Researcher: The target is a bacterial ArsR-family transcriptional regulator, with this sequence: MPRAAPHRSLRYLQTISLFANLLTMTALLAKLTALANPKRLKILELLAEPGRHFGPGCYDQAAGVCGLYLAQALGISPPTASSHLKLLEQAGFLTAQRIGKFTYFKRTPGASRDLADTIRSL

The starting antibody Fv, numbered sequentially along each chain, is: VH: QVQLVQSGAEVKKPGASVKVSCKASGYTFTDYNMHWVRQAPGQGLEWVGWINPGEDDTFYAQKFRGRVTMTRDTSISTAYMELSRLRSDDTAVYYCARFPGLVKTEPSEFAPWGRGTLVTVSS VL: QAVLTQPPSVSGAPGQRVTISCTGSSSNIGAGRRVHWYQQLPGTAPKLLIYENNKRPSGVPDRFSGSKSGTSASLAITGLQAEDEADYYCQSFDVGLAERVFGGGTQLTVL

Backbone model:
């Protein structure tokens, strides 16, 4: 006879949905903040076609481009480049792989498309 | 035409500081790093460091860290290199220059170096 | 003690071919870092002669050529002329130092 506490279940589901929406908006803001810099946009551009911008021996097909080479290409110091790359990685735009003393970076497949879809669905 | 015009020769005593200027014209000053290179009399080229005038970012050769400071004034397209606690072996010609970058679409022709600034350190 | 090693001097007669070596290590040329060459005429600032291993800027004659292999690079000058008498420097990037590095320079004498 009583619907299985439908108001309690509905209130609980609405609370979980509001929490999930807050988490999604926080992640969206982090991604947009990571893109709001000319050097970080340039990093993404360079890593879209590494072979066009970096010669043989400057990038690995599987792992991407060494952070030191990205610093040199952007004309910025290694610490400054590391800060930018970390922000982009934390926001999900890059993946990093350490090989020996060096960290290599490549674009996360689909990350830009996923962001565009999120913005479109607001 | 691209030009780099440097300040005149300087004579300094040991322990003093010197500040050399490099005024750029003929290109967008903030788009390219400015490198500094020195050459002691009768000796080879030695890289000192660079400044990115757009980012106000610097990087110095390990040998000069703690003694060199590179700055710029974007309103007059001028880069500066200051070297402190001068010694007699800092006597050299100091050059400013743009170097080739990694971007393949960069022009094949690069700016001439500055003519150099002689800094003499003697007691 | 330059990071890149060049012979201190080379010589040749007019019309001959000379080469200038630039020997690096696994932390620079051997790490795939590009090599640039500069010519310094007496009493003048250096001038870019070869960039990105083997490319010539406008105004540099094709008798100047560059190559890179393994941990070393080479500048070749054919048809040697009296005005080629100068100092020549190689430049690369060292990944261990994160610095631009020069060779010690080579004095070319035209006999």
């Amino acid at each position: 006879m009583p619907r299985a506490a439908p108001h309690r279940s509905l209130r609980y589901l609405q609370t979980i949905s509001l929490f999930a929406n807050l988490l999604t908006m926080t992640a969206l803001l982090a991604k947009l903040t990571a893109l709001a810099n000319p050097k970080r946009l340039k990093i993404l551009e360079l890593l879209a076609e590494p072979g066009r911008h970096f010669g043989p021996g400057c990038y690995d097909q599987a792992a991407g481009v060494c952070g030191l080479y990205l610093a040199q290409a952007l004309g910025i110091s290694p610490p400054t480049a590391s800060s930018h790359l970390k922000l982009l990685e934390q926001a999900g735009f890059l993946t990093a792989q350490r090989i020996g003393k060096f960290t290599y970076f490549k674009r996360t497949p689909g990350a830009s498309r996923d962001l565009a879809d999120t913005i479109r669905s607001l | 035409q691209v030009q780099l015009v440097q300040s005149g020769a300087e004579v300094k005593k040991p322990g003093a500081s010197v500040k050399v200027s490099c005024k750029a014209s003929g290109y967008t000053f903030t788009d390219y790093n400015m490198h500094w290179v020195r050459q002691a009399p009768g000796q080879g080229l030695e890289w000192v460091g660079w400044i990115n005038p757009g980012e106000d970012d610097t990087f110095y050769a390990q040998k000069f860290r703690g003694r060199v400071t590179m700055t710029r004034d974007t309103s007059i397209s001028t880069a500066y290199m200051e070297l402190s606690r001068l010694r007699s072996d800092d006597t050299a010609v100091y050059y400013c220059a743009r170097f080739p970058g990694l971007v393949k679409t960069e022009p094949s022709e690069f700016a001439p170096w500055g003519r150099g600034t002689l800094v003499t350190v003697s007691s | 003690q330059a990071v890149l090693t060049q012979p201190p001097s080379v010589s040749g007669a007019p019309g001959q071919r000379v080469t200038i070596s630039c020997t690096g290590s696994s932390s620079n040329i051997g790490a795939g870092r590009r090599v640039h060459w500069y010519q310094q005429l007496p009493g003048t600032a250096p001038k870019l002669l070869i960039y990105e291993n083997n490319k010539r800027p406008s105004g540099v004659p094709d008798r100047f050529s560059g190559s890179k292999s393994g941990t070393s690079a080479s500048l070749a000058i054919t048809g040697l002329q009296a005005e080629d008498e100068a100092d020549y420097y190689c430049q690369s990037f060292d990944v261990g130092l994160a610095e631009r590095v020069f060779g010690g320079g080579t004095q070319l004498t035209v006999l």

Modeller: The structures are computed rather than measured, so every effect on binding is a prediction.

Researcher: Should I prioritize VL V95W when choosing which binders to make?

Modeller: No, predicted binding falls sharply. VL Val95, in CDR-L3, sits against the target's Leu68, Tyr69 and Phe102. With tryptophan there is no reliable bound pose, which suggests that this hydrophobic patch cannot accommodate so large a ring. Valine stays.

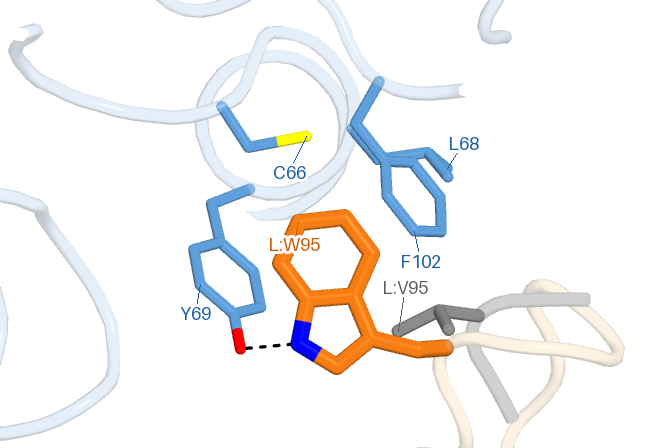
VL V95W, with the old side chain in gray, the new one in orange, and target Cys66, Leu68, Tyr69 and Phe102 in blue. Dashes in these pictures mark polar contacts in a single prediction; the text follows the consensus of the predictions, so the two can differ.

Researcher: Is it true that VH L102T + VL I29S would leave binding unaffected?

Modeller: No, binding is predicted to rise greatly, making this the best design so far. In CDR-H3, VH Thr102 keeps leucine's packing against target Gln72 and adds a hydrogen bond to its backbone. VL residue 29, in CDR-L1, has no lasting target contact before or after. Elsewhere, VH Thr105 gains packing with target His53, while VL Phe93 loses target Leu68. A small polar side chain may suit the helix around Gln72, but neither mutation can take the credit alone. Both carry forward.

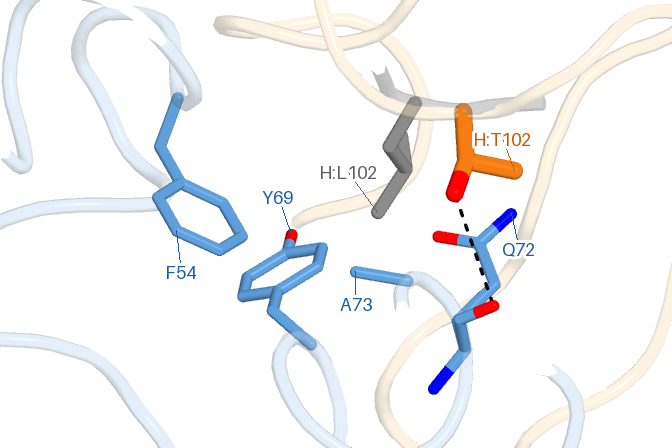
VH L102T with target Phe54, Tyr69, Gln72 and Ala73.

Researcher: Does VL G32H make the binder stick better?

Modeller: No, modelled binding stays roughly where it was. VL Gly32 in CDR-L1 only grazes target Cys58, and histidine finds no steady partner. The backbone of VL Gly30 gains a hydrogen bond to target Tyr69 as VL Arg33 loses its packing there, perhaps an even trade. Glycine is kept.

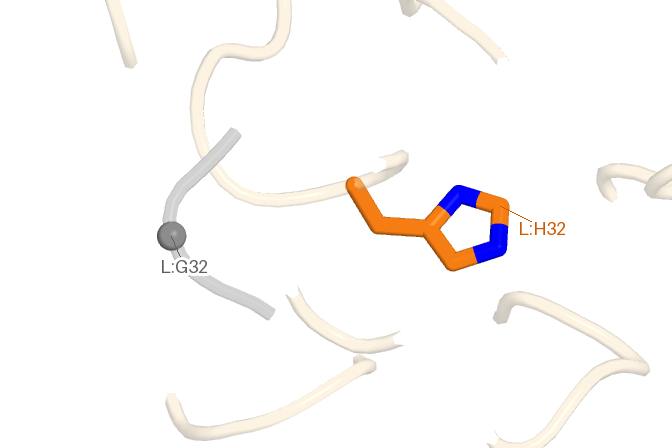
VL G32H, with the old binder laid onto the new pose and no target residue near enough to draw.

Researcher: Does VH N33Y + VH W50H deserve priority?

Modeller: No, expected binding is far weaker, and the pair is dropped. VH Asn33 in CDR-H1 hydrogen-bonds to the backbone of target Gly75, while VH Trp50 in CDR-H2 covers the target loop of Gly75, Ile76 and Ser77. The new design cannot be placed on the target with confidence. Tyrosine may crowd the loop and histidine may cover too little of it, but their effects cannot be separated.

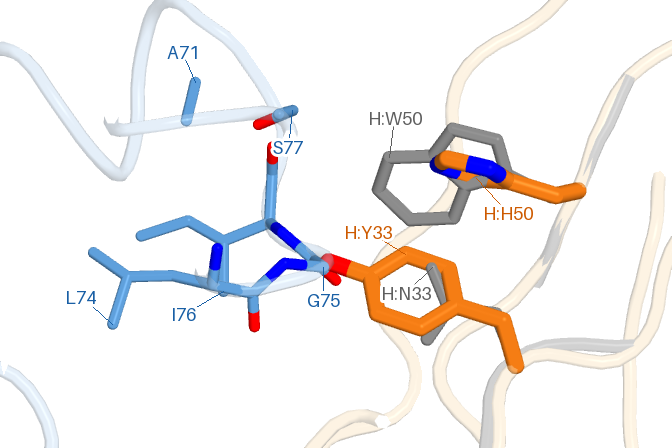
VH N33Y + VH W50H laid onto the earlier design's pose, with target Leu74, Gly75, Ile76 and Ser77.

Researcher: Would binding be unaffected by VL N28V?

Modeller: Yes, it is essentially unchanged in the prediction. VL Asn28 in CDR-L1 just brushes target Phe102, and valine makes no persistent contact. There seems to be little at stake at this edge, so asparagine remains.

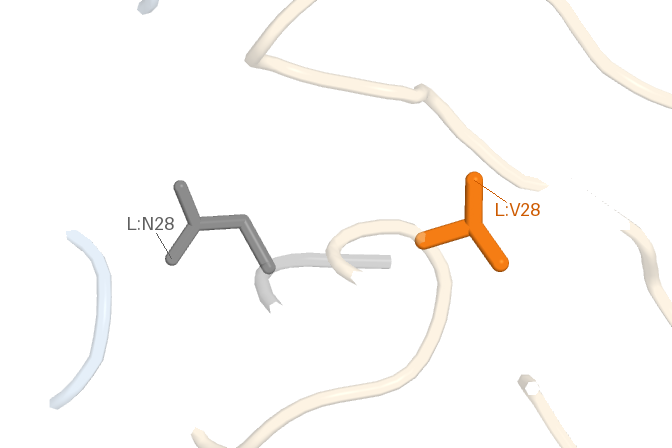
VL N28V, with the old binder overlaid on the new pose and no target residue within drawing range.

Researcher: Does VH T105P improve the hold on the target?

Modeller: No, computed binding is about the same. VH Thr105 in CDR-H3 rests against target Arg52 and His53 and hydrogen-bonds to the histidine. Proline gives all of that up, so the contacts do not explain the neutral result. The best design so far keeps threonine.

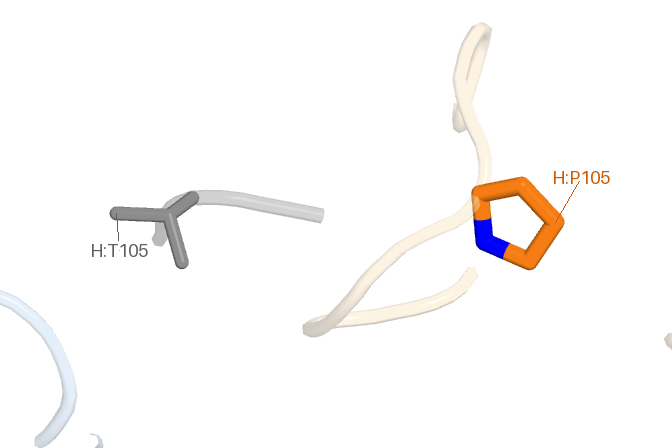
VH T105P, with the old binder placed on the new pose and no target residue close enough to show.

Researcher: Should I put VH T102P + VL V95M high on my list?

Modeller: No, predicted binding falls, and neither is kept. VH Pro102 packs against target Gln72 and Ala73 but cannot donate threonine's hydrogen bond. VL Met95 keeps target Tyr69 and trades Leu68 for Cys66 and Phe102. VH Thr105 also loses its packing with target His53. Either mutation could be responsible, although this and the tryptophan design both fit a preference for a compact side chain at VL 95.

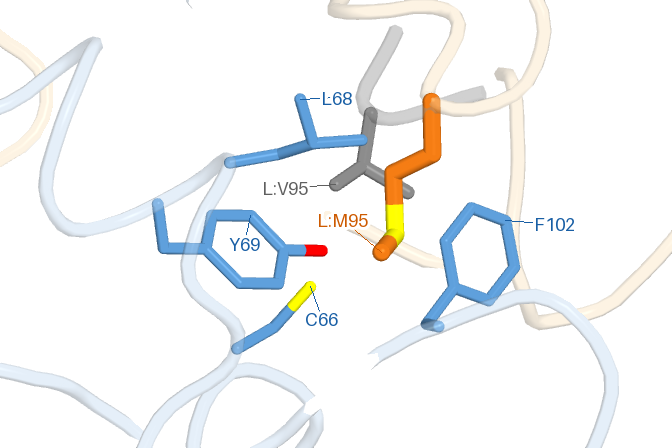
VL V95M with target Cys66, Leu68, Tyr69 and Phe102.

Researcher: Is VH E55Y + VL F93M neutral for binding?

Modeller: No, binding is expected to drop steeply, so both are set aside. VH Glu55 in CDR-H2 lies against target Lys39. Tyrosine keeps that contact and adds target Ile76, but removes a negative charge beside the lysine. In CDR-L3, VL Phe93 touches target Tyr69 and Gln72, whereas methionine reaches only Gln72. VH Thr102 gains a hydrogen bond to the backbone of target Ala73. The lost charge, the lost aromatic contact or both may outweigh the gains.

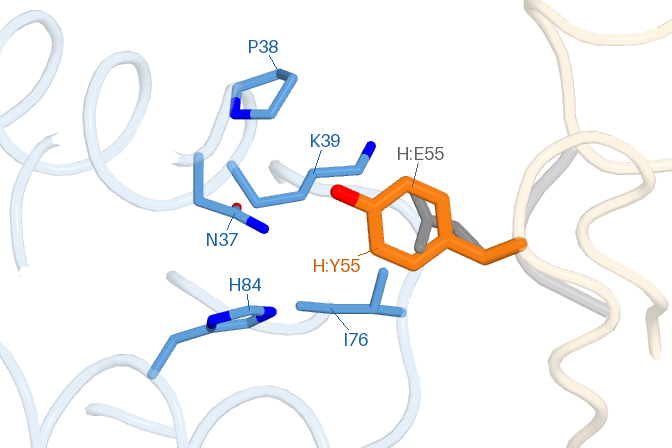
VH E55Y with target Asn37, Pro38, Lys39, Ile76 and His84.

Researcher: Does the binder stick better with VL R33N?

Modeller: Yes, modelled binding improves, and this becomes the best design so far. VL Arg33 in CDR-L1 packs against target Tyr69, and asparagine keeps the packing while adding a hydrogen bond. Its short amide probably suits the tyrosine hydroxyl, with less flexibility to give up than a long arginine.

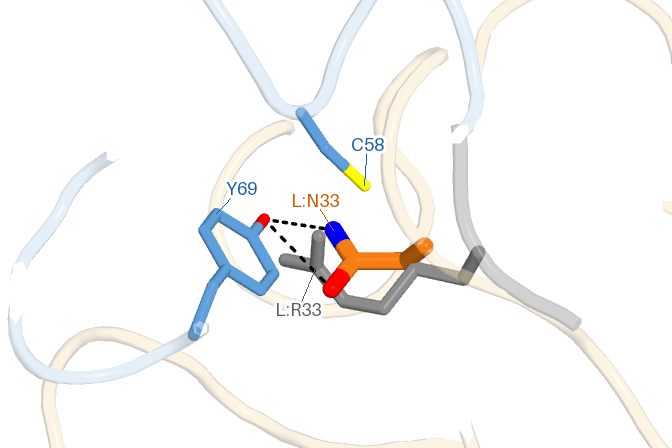
VL R33N with target Cys58 and Tyr69.

Researcher: Is there a reason to prioritize VL G32N?

Modeller: No particular reason, as predicted binding hardly moves. VL Gly32 skims target Gly57, Cys58 and Tyr69, while asparagine settles against nothing. VH Phe59 gains packing with target Ser77, and VL Asn33 loses packing with target Tyr69. Like histidine, this side chain seems to offer the target nothing, so glycine stays.

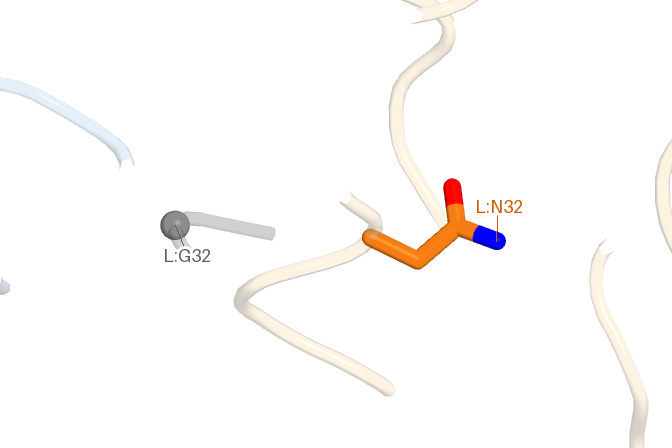
VL G32N, with the old binder superimposed on the new pose and no target residue near enough to draw.

Researcher: Would VH T102H leave binding as it is?

Modeller: Yes, computed binding is essentially unaffected, and threonine is retained. Histidine still packs against target Gln72 but lacks threonine's hydrogen bond, which in the best design so far goes to the backbone of target Ala73. VH Lys104 also loses contacts with target Gly51 and His53. The contacts do not show why these losses are tolerated, but the hydrogen bond at VH 102 appears dispensable.

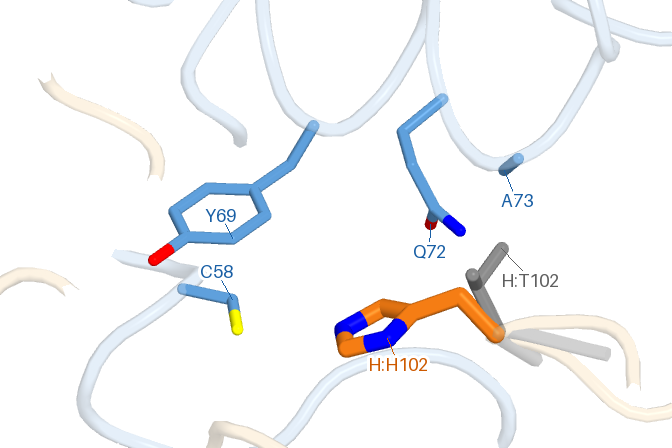
VH T102H with target Cys58, Tyr69, Gln72 and Ala73.

Researcher: Does VL F93I strengthen binding?

Modeller: No, it makes predicted binding much worse, so phenylalanine stays. Isoleucine holds on to target Gln72 but loses Tyr69, just as methionine does. Elsewhere, VL Ala98 picks up target Pro78, and VH Asp57 loses packing with target Ser77. Because this mutation stands alone, it points to VL Phe93 itself, whose flat ring probably spans Tyr69 and Gln72 as a branched side chain cannot.

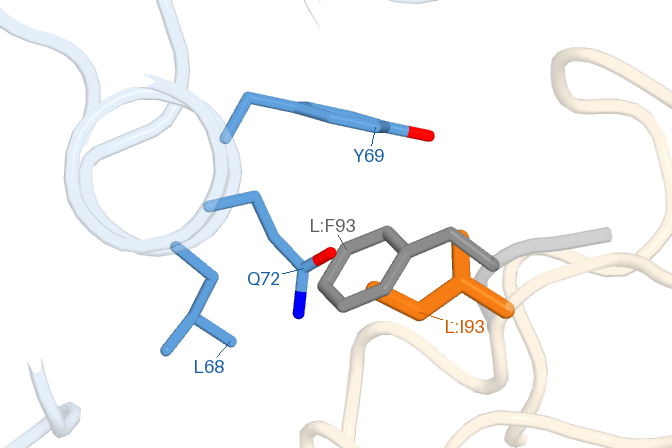
VL F93I with target Leu68, Tyr69 and Gln72.

Researcher: Should I favor VH K104H + VL F93S?

Modeller: No, expected binding falls, and the pair is left behind. VH Lys104 in CDR-H3 hydrogen-bonds to the backbone of target Gly51, pairs backbone to backbone with His53, and packs against Arg52 and His53. Histidine retains only the His53 packing. VL Ser93 hydrogen-bonds to target Gln72 but loses Tyr69. VH Thr105 also lets go of target His53, and VL Ala98 and VH Asp57 change contacts as in the isoleucine design. Either mutation may contribute, and the contacts do not settle why the drop is smaller than with VL F93I.

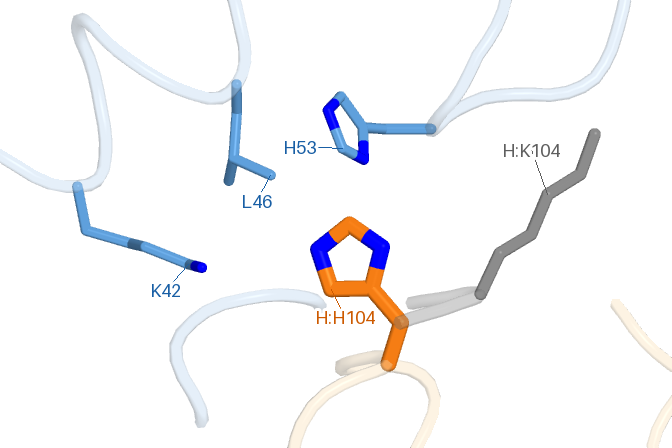
VH K104H, with the old binder laid onto the new pose beside target Lys42, Leu46 and His53.

Researcher: Is it true that VH D57G makes no difference?

Modeller: No, modelled binding drops heavily. VH Asp57 in CDR-H2 hydrogen-bonds to the backbone of target Ser77 and to the side chains of Ser77 and Thr80. A carboxylate is well suited to accepting bonds from such clustered donors. Glycine has no side chain to offer, which likely explains why no dependable pose emerges. Aspartate is kept.

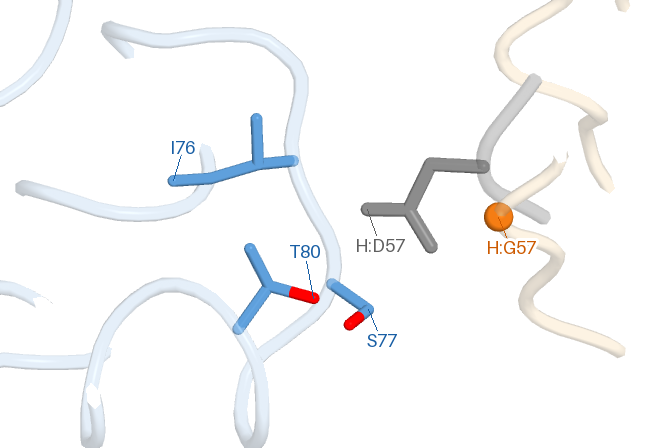
VH D57G with target Ile76, Ser77 and Thr80.

Researcher: Does VH N33S + VL R34N give a tighter binder?

Modeller: No, predicted binding is far worse, and neither carries forward. VH Ser33 scarcely reaches target Gly75, losing asparagine's hydrogen bond and close packing. In CDR-L1, VL Arg34 lightly touches target Phe54 and Gly55, and asparagine has no stable contact. Serine may simply be too short, though the loss of the arginine could also matter.

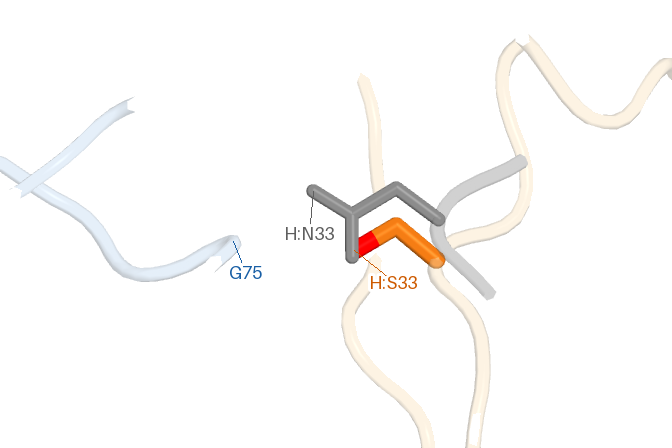
VH N33S with target Gly75.

Researcher: Should I prioritize VL R100D?

Modeller: Yes, predicted binding rises, and the mutation is kept. This CDR-L3 position makes only glancing contact with target Gln72 as either arginine or aspartate, while VH Lys104 gains packing against target Phe54. Reversing the charge may alter the electrostatics or how the loops settle, but the direct contacts do not explain the gain.

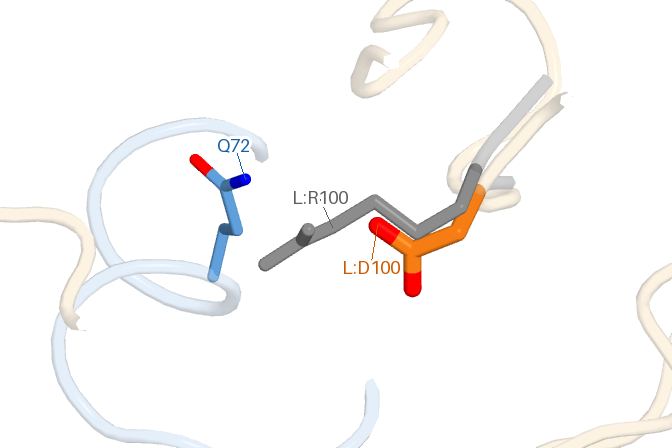
VL R100D with target Gln72.

Researcher: Which design is best overall?

Modeller: The one carrying VH L102T + VL I29S + VL R33N + VL R100D. It is predicted to bind far better than the start, with a confidently modelled interface. Its sequence is: VH: QVQLVQSGAEVKKPGASVKVSCKASGYTFTDYNMHWVRQAPGQGLEWVGWINPGEDDTFYAQKFRGRVTMTRDTSISTAYMELSRLRSDDTAVYYCARFPGTVKTEPSEFAPWGRGTLVTVSS VL: QAVLTQPPSVSGAPGQRVTISCTGSSSNSGAGNRVHWYQQLPGTAPKLLIYENNKRPSGVPDRFSGSKSGTSASLAITGLQAEDEADYYCQSFDVGLAEDVFGGGTQLTVL

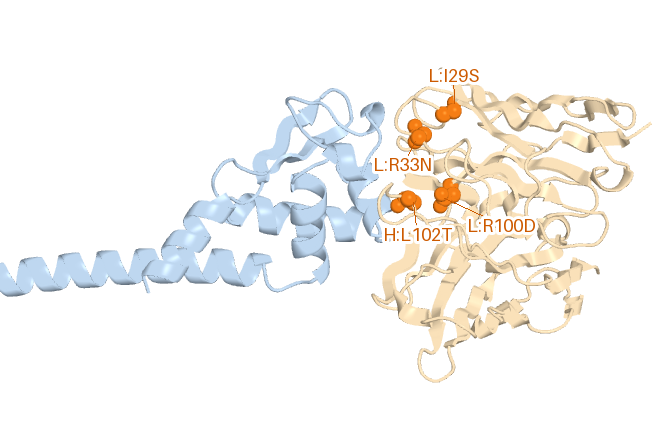
The whole final complex, with the target in pale blue, the binder in pale orange and the side chains that differ from the start as orange spheres.

Researcher: What does this target want from a binder?

Modeller: The predictions favor a close polar and aromatic fit along the target's Gly75 to Thr80. VH Asp57 supplies a carboxylate for Ser77 and Thr80, the amides of VH Asn33 and Asn52 bond to the Gly75 backbone, and VH Trp50 and Phe59 provide rings for packing. Of these, only Asp57 is tested alone.

On the target helix bearing Leu68, Tyr69 and Gln72, they favor aromatic VL Phe93, compact hydrophobic VL Val95 and a short amide at VL 33. Threonine and histidine do about equally well at VH 102, both alongside VL Ser29, and aspartate is preferred to arginine at VL 100. CDR-H3 extends the interface, with VH Lys104 against target Gly51, His53 and Phe54 and VH Glu106 in a salt bridge with target Lys42.

The predictions argue against removing the side chain of VH Asp57, giving up the ring at VL 93 or putting a bulky residue at VL 95. Paired mutations also suggest caution at VH 33, 50, 55 and 104 and at VL 34, and with proline at VH 102. The mutations tried at VL 28, VL 32 and VH 105 bring no predicted benefit.